Shaping a nanobody to a helical surface of TnpV

The surface that this nanobody covers on the TnpV protein from Bacillota is mostly helical, with a stretch of loop alongside, and mixes hydrophobic side chains with polar and acidic ones. All structures and binding effects described here are predictions from modelled interfaces, and none has been measured. Residues are numbered sequentially along each chain, without an antibody numbering scheme.

Target sequence: MKQAVELNYKERDWIMYPDIQNSNSREADETPLGKYGQMALSYLKEYHPHRYTYLLMEGELLPTMHRVNEEAHNYLNTIMEQMLKNDPISDPSDTYRSYQHRMQLMATAEEITLAEIVYKPR

Starting nanobody sequence: QVQLQESGGGLVQPGGSLRLSCAASGSTSSIRAMGWYRQVPGKERELVATILSNGGTTFADSARGRFTISRGNAKNTVYLQMNNLKPEDTAVYYCWSLVSDGSIRQTWGQGTQVTVSS

Backbone model:
Amino acid sequence: MKQAVELNYKERDWIMYPDIQNSNSREADETPLGKYGQMALSYLKEYHPHRYTYLLMEGELLPTMHRVNEEAHNYLNTIMEQMLKNDPISDPSDTYRSYQHRMQLMATAEEITLAEIVYKPR
Amino acid sequence: QVQLQESGGGLVQPGGSLRLSCAASGSTSSIRAMGWYRQVPGKERELVATILSNGGTTFADSARGRFTISRGNAKNTVYLQMNNLKPEDTAVYYCWSLVSDGSIRQTWGQGTQVTVSS
């Protein structure tokens, strides 16, 4: 009978670290999961629990969530690069307007990234 | 390849309303987001509103509360409803899409003129 392993998180210095090491990668067990990796983990656990359990028992859960986090950041950055080419901050001395512009673009890019990368069954 | 075709621009009085349409054709399954930018002559394009394939929307502060963005029932048509128009809204409005088909890139329509004057 396979033993179920529960993955828990501990917050250290505002960063979420896994507190159970049960993966095929020691580096993955010791590295913070990151924002999108944590979101993907929560999504998989809630909406695809059989996949969550399978990956956990195979030792692939944390490595997979780390790959999701990296892919999400790369996707987000690429979208931001494209969007900034055509909507540059027109007055950098106007710090409030510059902040508003960047936040609007980031919100759009993040929603796309969540839909296409993070909230996917794995 | 994705092509975008705008329609619905024109001349309108301040306080009036106008509805822009954008029809996408071609490899439309590659579209991840659509929306609208606008450009005043001599200035760079600026984002007005976006709609994602999952229905999520975003708006520039200048458009929030006055404009809405929606998708047609059948698919790859996007509408920008512009209410309470102001002279500052005068610009060429471009349909925009973000496409992912092996690489991420933007696709633009030809633009439609919106003029708000008394």

In the starting model, the binder's CDR1 meets the target's Ile112 and Glu116, CDR2 lies over Thr108, Glu111 and Ile112, and CDR3 covers Tyr75, Thr78, Ile79 and Gln82. Framework residues reach the target's loop around Asp87. Each variant is built on the best design so far and compared with it.

In the model, I104L in CDR3 appears to leave the binder better at binding the target. Ile104 touches the target's Tyr75, Thr78, Ile79 and Gln82, whereas leucine keeps only the first two. Elsewhere, the binder's Leu47 and Thr58 gain contacts, while its Arg32 loses a salt bridge to the target's Glu116. Moving the side chain's branch may let the whole binder settle differently. The mutation is carried forward.

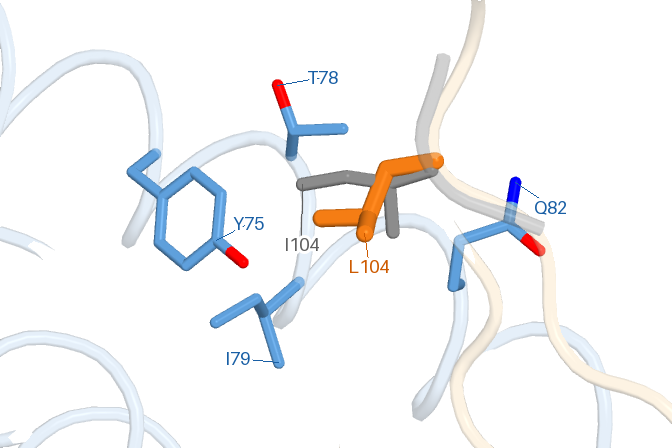
I104L beside the target's Tyr75, Thr78, Ile79 and Gln82, with the old side chain gray, the new one orange and target residues blue. Dashes in these pictures mark polar contacts in a single prediction; only those that persist from model to model count as bonds in the text.

With L98F, also in CDR3, the binder is predicted to bind far more weakly than the best design so far. The ring keeps leucine's contact with the target's Ile79 but trades Ile112 for Gln82, and the binder's Gln106 loses a backbone hydrogen bond to Gln82. The extra bulk seems to disturb its neighbours in this setting, and leucine stays.

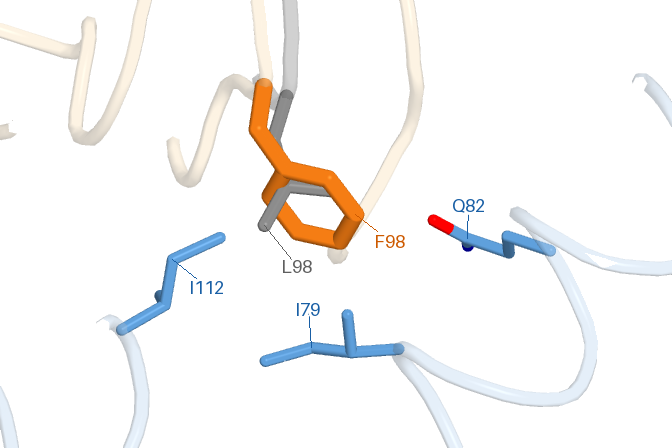
L98F with the target's Ile79, Gln82 and Ile112.

As a result of R32F in CDR1, predicted affinity falls sharply. Arg32 lies against the target's Glu116, and with phenylalanine the model finds no reliable placement for the binder. Even without a salt bridge, a flexible, positive side chain probably suits this acidic neighbour better than a rigid ring.

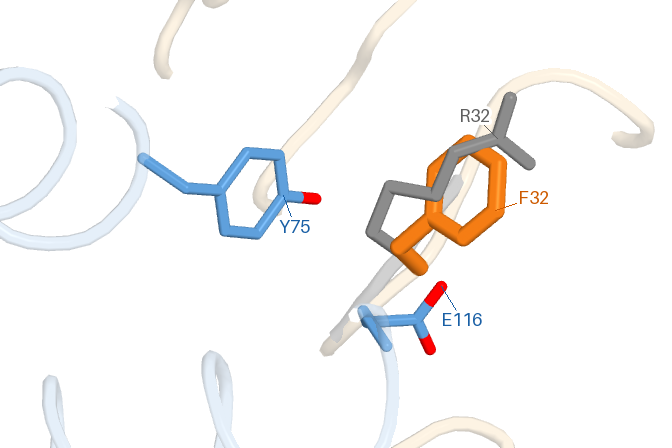
R32F, laid onto the earlier pose, with the target's Tyr75 and Glu116.

The variant combining T50Y in CDR2 with L98K is predicted to be strongly affinity-lowering. Thr50 rests on the target's Thr108, and Leu98 on Ile79 and Ile112, but the variant has no dependable pose. Crowding by tyrosine or a charge placed among isoleucines could each be responsible.

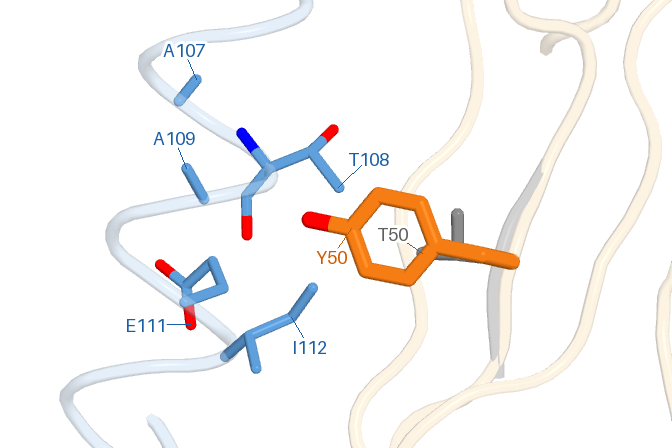
T50Y, laid onto the earlier pose, near the target's Thr108, Glu111 and Ile112.

R105K in CDR3 appears to make the modelled binder no better or worse at binding. Arginine and lysine both only graze the target's Gln82, so exchanging one positive side chain for another changes little. Arginine is retained.

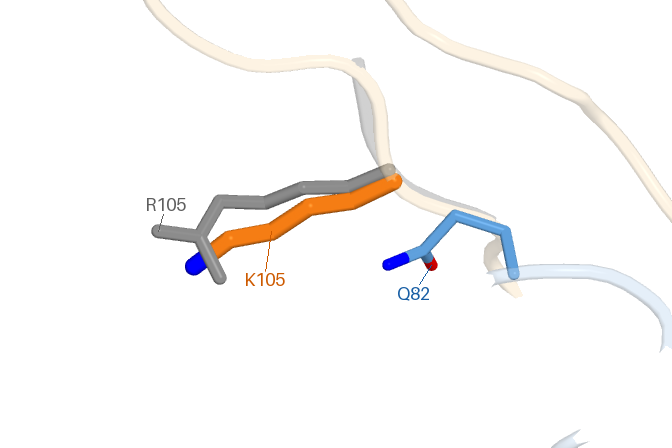
R105K beside the target's Gln82.

A binder carrying T58Y in CDR2 is expected to bind much more weakly. Thr58 hydrogen-bonds to the target's Thr108 and touches Glu111, while the tyrosine variant cannot be docked with confidence. The ring may be too large to fit against this helix.

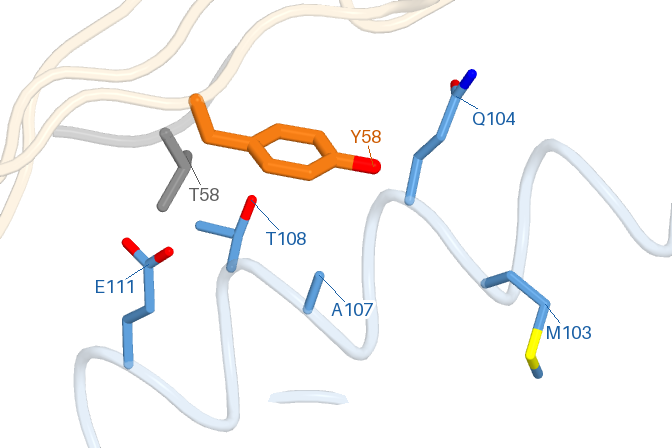
T58Y, laid out near the target's Ala107, Thr108 and Glu111.

Following A33L in CDR1, computed affinity drops steeply. Ala33 sits directly against the target's Ile112, and leucine leaves the binder's position uncertain. A hydrophobic partner suits isoleucine chemically, so the likely problem is lack of room.

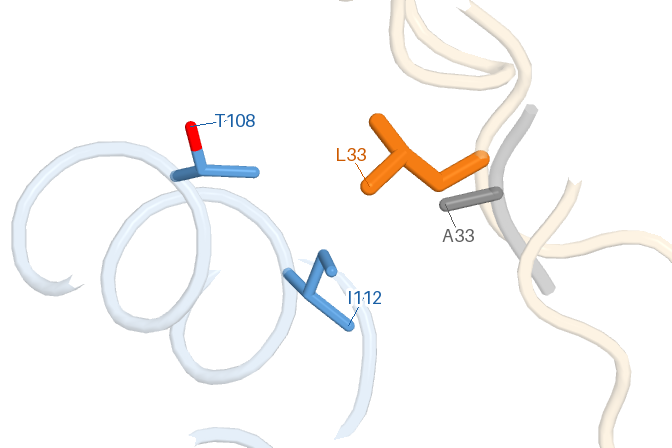
A33L with the target's Thr108 and Ile112.

The pairing of L98F with Q106M in CDR3 is predicted to be affinity-enhancing. Phe98 keeps leucine's contacts with the target's Ile79 and Ile112 and adds Gln82 and Met83. Met106 gives up one of glutamine's hydrogen bonds to Gln82, keeps the one from its own backbone, and lies along Gln82, Met83 and Asn86. The framework's Tyr37 and Glu44 gain hydrogen bonds to the target's Asp87 and Ser90. Since L98F alone fared badly, flexible, nonpolar methionine may help accommodate the ring, although Q106M is not tested alone. Both mutations are carried forward.

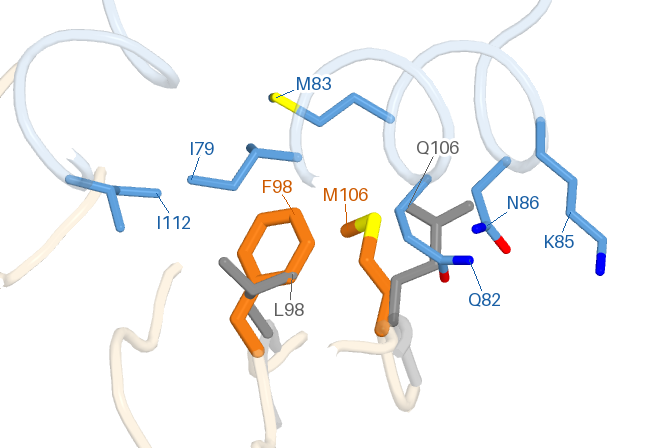
Q106M and L98F among the target's Ile79, Gln82, Met83, Asn86 and Ile112.

In the model, L52S in CDR2 leaves the binder much worse at binding. Leu52 spans the target's Glu111, Ile112 and Ala115, whereas serine reaches only Glu111. The pose shifts, and the binder's Arg45 and Met106 lose hydrogen bonds to the target's Asn86 and Gln82. In this design, leucine seems to help hold the binder in place.

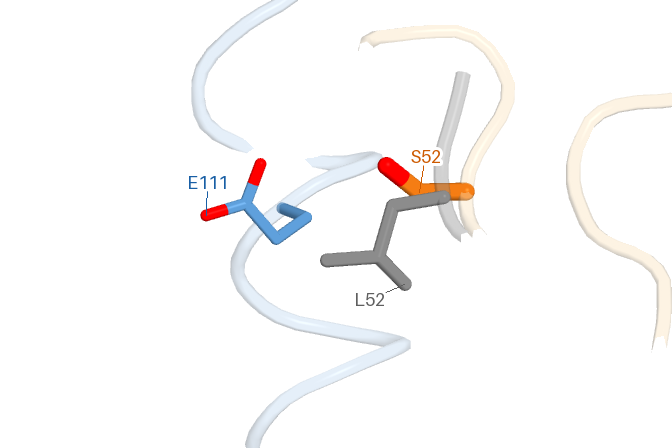
L52S beside the target's Glu111, with the old binder laid onto the new pose.

With S53R in CDR2 and F98Y together, predicted binding is far weaker than for the best design so far. Ser53 hydrogen-bonds to the target's Glu116 and Phe98 sits in largely hydrophobic surroundings, but the variant yields no trustworthy complex. Either arginine's length or a buried tyrosine hydroxyl might explain this.

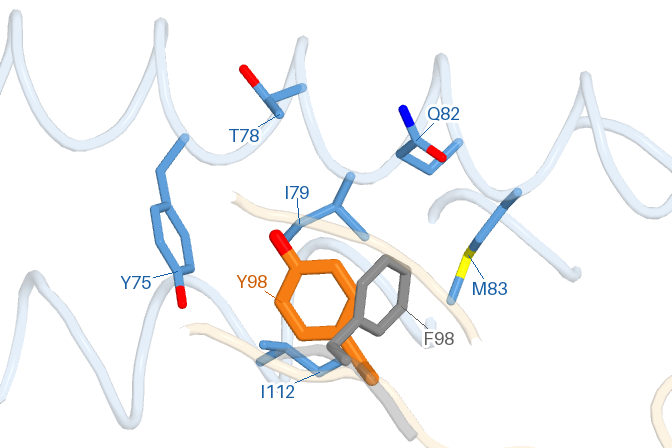
F98Y among the target's Ile79, Gln82, Met83 and Ile112.

As a result of T58I, predicted affinity increases. In the current design, Thr58 touches the target's Glu111 but no longer hydrogen-bonds to Thr108, and isoleucine contacts both. It keeps threonine's branched shape and adds nonpolar surface, apparently filling a space too tight for tyrosine. The mutation is kept.

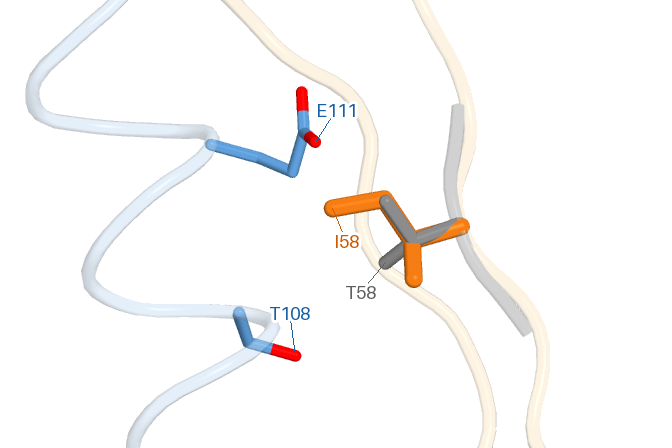
T58I against the target's Thr108 and Glu111.

L52S, now made alongside Ile58, is computed to be affinity-enhancing. Serine again gives up the target's Ile112 and Ala115, but this time hydrogen-bonds to Glu111. The binder's Arg32 regains its salt bridge with Glu116, Thr50 hydrogen-bonds to Thr108 and Asn54 meets Ala115, although Ile58 loses Thr108 and Met106 loses its bond to Gln82. Only position 58 distinguishes this from the earlier L52S variant, suggesting that isoleucine steadies CDR2 enough for serine's polar contact to pay off. Ser52 is carried forward.

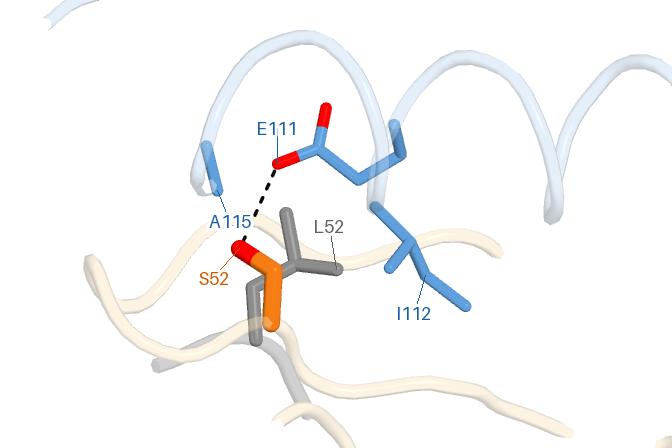
L52S with the target's Glu111, Ile112 and Ala115.

Together, T57H in CDR2 and M106Y appear to make the modelled binder far worse at binding. Position 57 merely brushes the target's Glu111 with either residue, while Tyr106 adds Gln82 to methionine's contacts with Met83 and Asn86. In CDR2, however, Thr50 loses its hydrogen bond, and Ser52 and Ile58 lose some packing. Either mutation could have unsettled that loop.

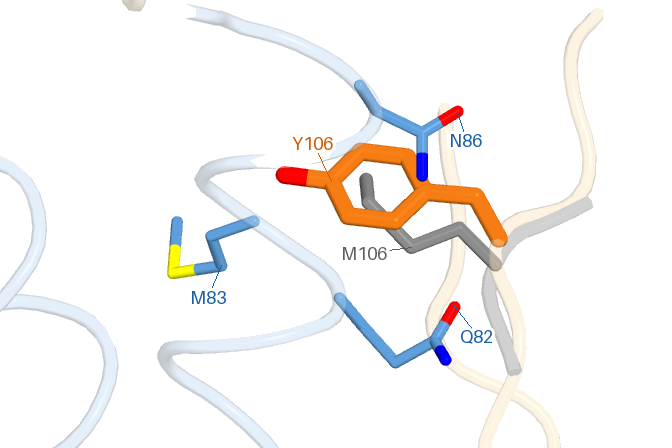
M106Y beside the target's Gln82, Met83 and Asn86.

A binder with A33N and F98P is predicted to bind much more weakly. Ala33 and Phe98 both touch the target's Ile112, and without them no convincing pose emerges. Asparagine brings a polar group to a hydrophobic spot, and proline removes the ring and constrains the backbone, but their effects cannot be separated.

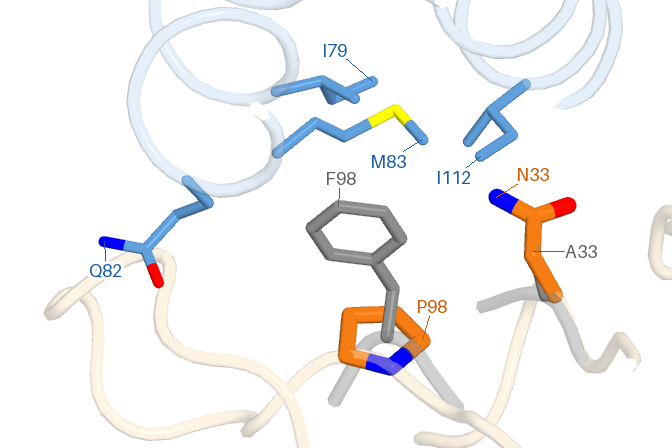
F98P and A33N, laid onto the earlier pose, with the target's Ile79, Gln82, Met83 and Ile112.

After S53L and L104F, expected affinity decreases greatly. Leu53 cannot make serine's hydrogen bond to the target's Glu116 and hardly reaches it. Phe104 keeps Tyr75 and Thr78 and gains a backbone hydrogen bond to Gln82, but loses Ile79, which Leu104 touches in the current design. A new salt bridge from the binder's Glu44 to the target's Arg97 does not compensate, and either mutation may bear the cost.

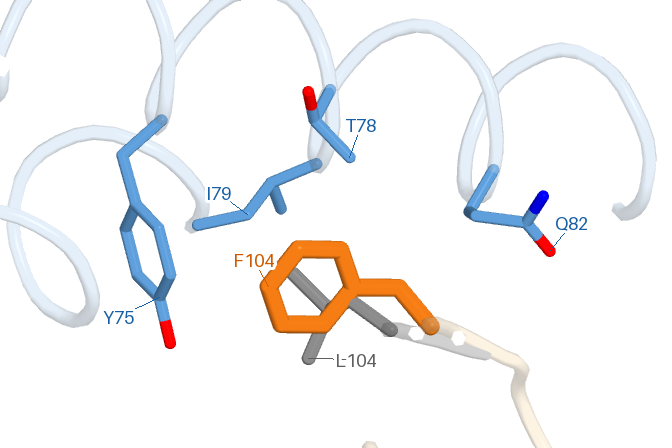
L104F with the target's Tyr75, Thr78, Ile79 and Gln82.

The S52T variant is predicted to be roughly affinity-preserving. Threonine loses serine's hydrogen bond to the target's Glu111 but touches Glu111, Ile112 and Ala115. The binder's Ile58 regains the target's Thr108, while Thr50 loses its hydrogen bond there. Added packing seems to balance the lost bonds, and serine stays.

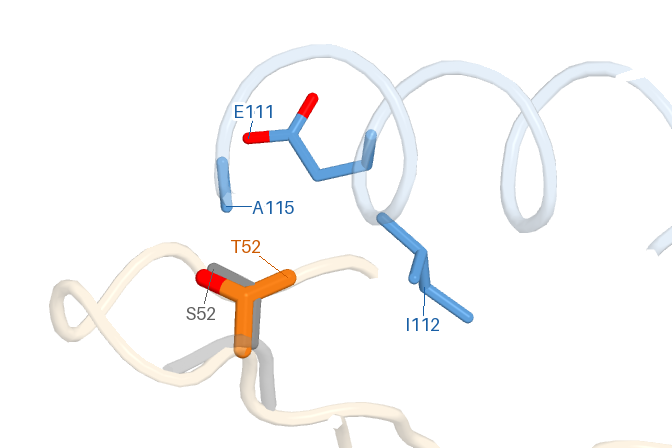
S52T against the target's Glu111, Ile112 and Ala115.

In the model, S53P leaves the binder worse at binding. Proline rests against the target's Ala115 and Glu116 but cannot donate serine's hydrogen bond to Glu116. That bond appears to be worth more than the new packing, though proline may also strain the loop.

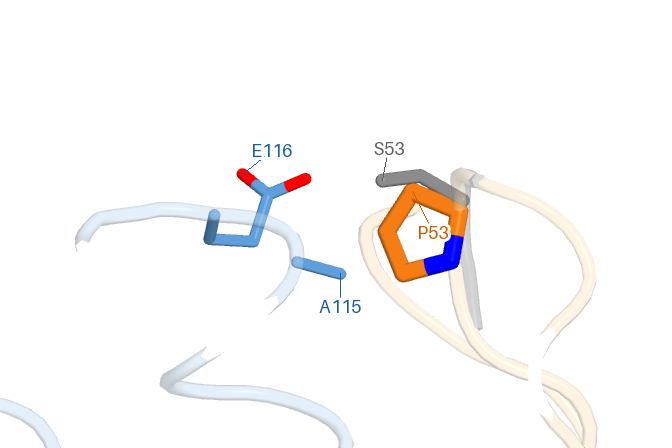
S53P beside the target's Ala115 and Glu116.

With F98D, the binder is expected to bind far more weakly than the best design so far. Phe98 contacts the target's Ile79, Gln82, Met83 and Ile112, whereas the aspartate variant cannot be placed reliably. A short, charged side chain would both leave this patch uncovered and be costly to bury.

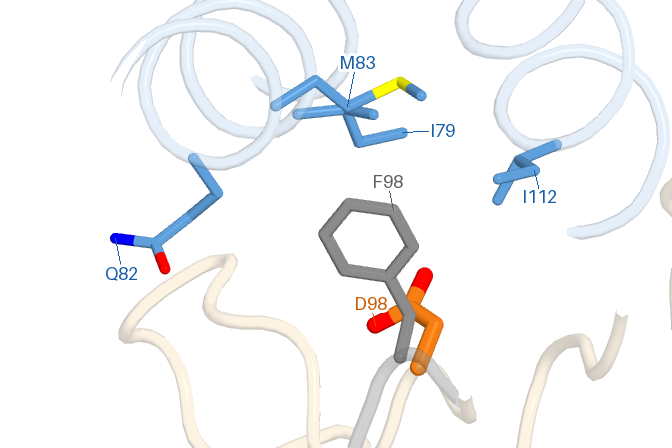
F98D, laid onto the earlier pose, with the target's Ile79, Gln82, Met83 and Ile112.

As a result of S52H, predicted affinity falls substantially. Histidine touches the target's Ile112 and Ala115 but loses Glu111, which leucine, serine and threonine all contact. The binder's Asn54 loses Ala115 and Met106 loses Met83, and new polar contacts from Glu44 and Met106 do not make up the difference. The rigid ring probably fits this space poorly.

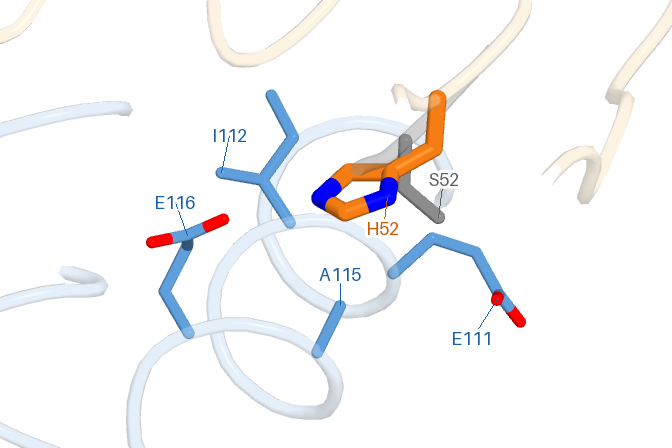
S52H with the target's Glu111, Ile112, Ala115 and Glu116.

The best design overall carries L52S, T58I, L98F, I104L and Q106M. It is predicted to bind far better than the starting nanobody, and its interface is modelled with confidence.

Final nanobody sequence: QVQLQESGGGLVQPGGSLRLSCAASGSTSSIRAMGWYRQVPGKERELVATISSNGGTIFADSARGRFTISRGNAKNTVYLQMNNLKPEDTAVYYCWSFVSDGSLRMTWGQGTQVTVSS

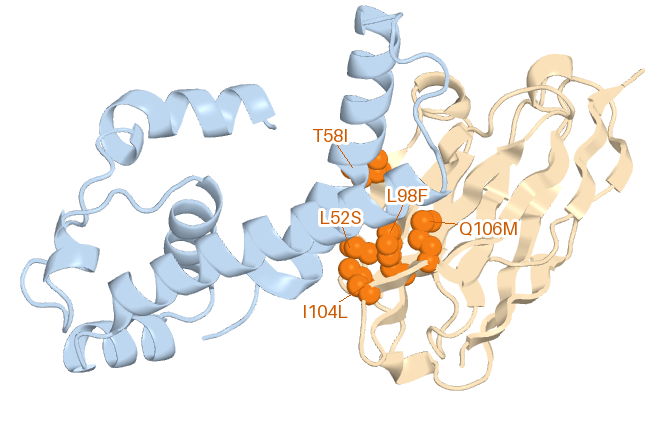
The final complex, with the target pale blue, the binder pale orange and the side chains that differ from the start as orange spheres.

The predictions favor a binder that covers the target's Ile79, Met83 and Ile112 with closely fitted nonpolar side chains: phenylalanine at 98 paired with methionine at 106, and a small alanine at 33. Leucine at 104 suits the target's Tyr75 and Thr78, and isoleucine at 58 suits the stretch from Ala107 to Glu111. The acidic side of the site favors polar partners, with the binder's Arg32 and Ser53 facing Glu116 and, once Ile58 is present, serine or threonine at 52 facing Glu111. The binder's Thr50 hydrogen-bonds to the target's Thr108, and the framework's Tyr37, Glu44, Arg45 and Trp108 add bonds to Asn86, Asp87 and Ser90.

The predictions argue against charge at binder position 98, extra bulk at 33, aromatic rings at 32, 52 and 58, and loss of the hydrogen bond at 53. They also favor judging each mutation together with its neighbours, since both L98F and L52S lower predicted affinity in one setting yet belong to the best design.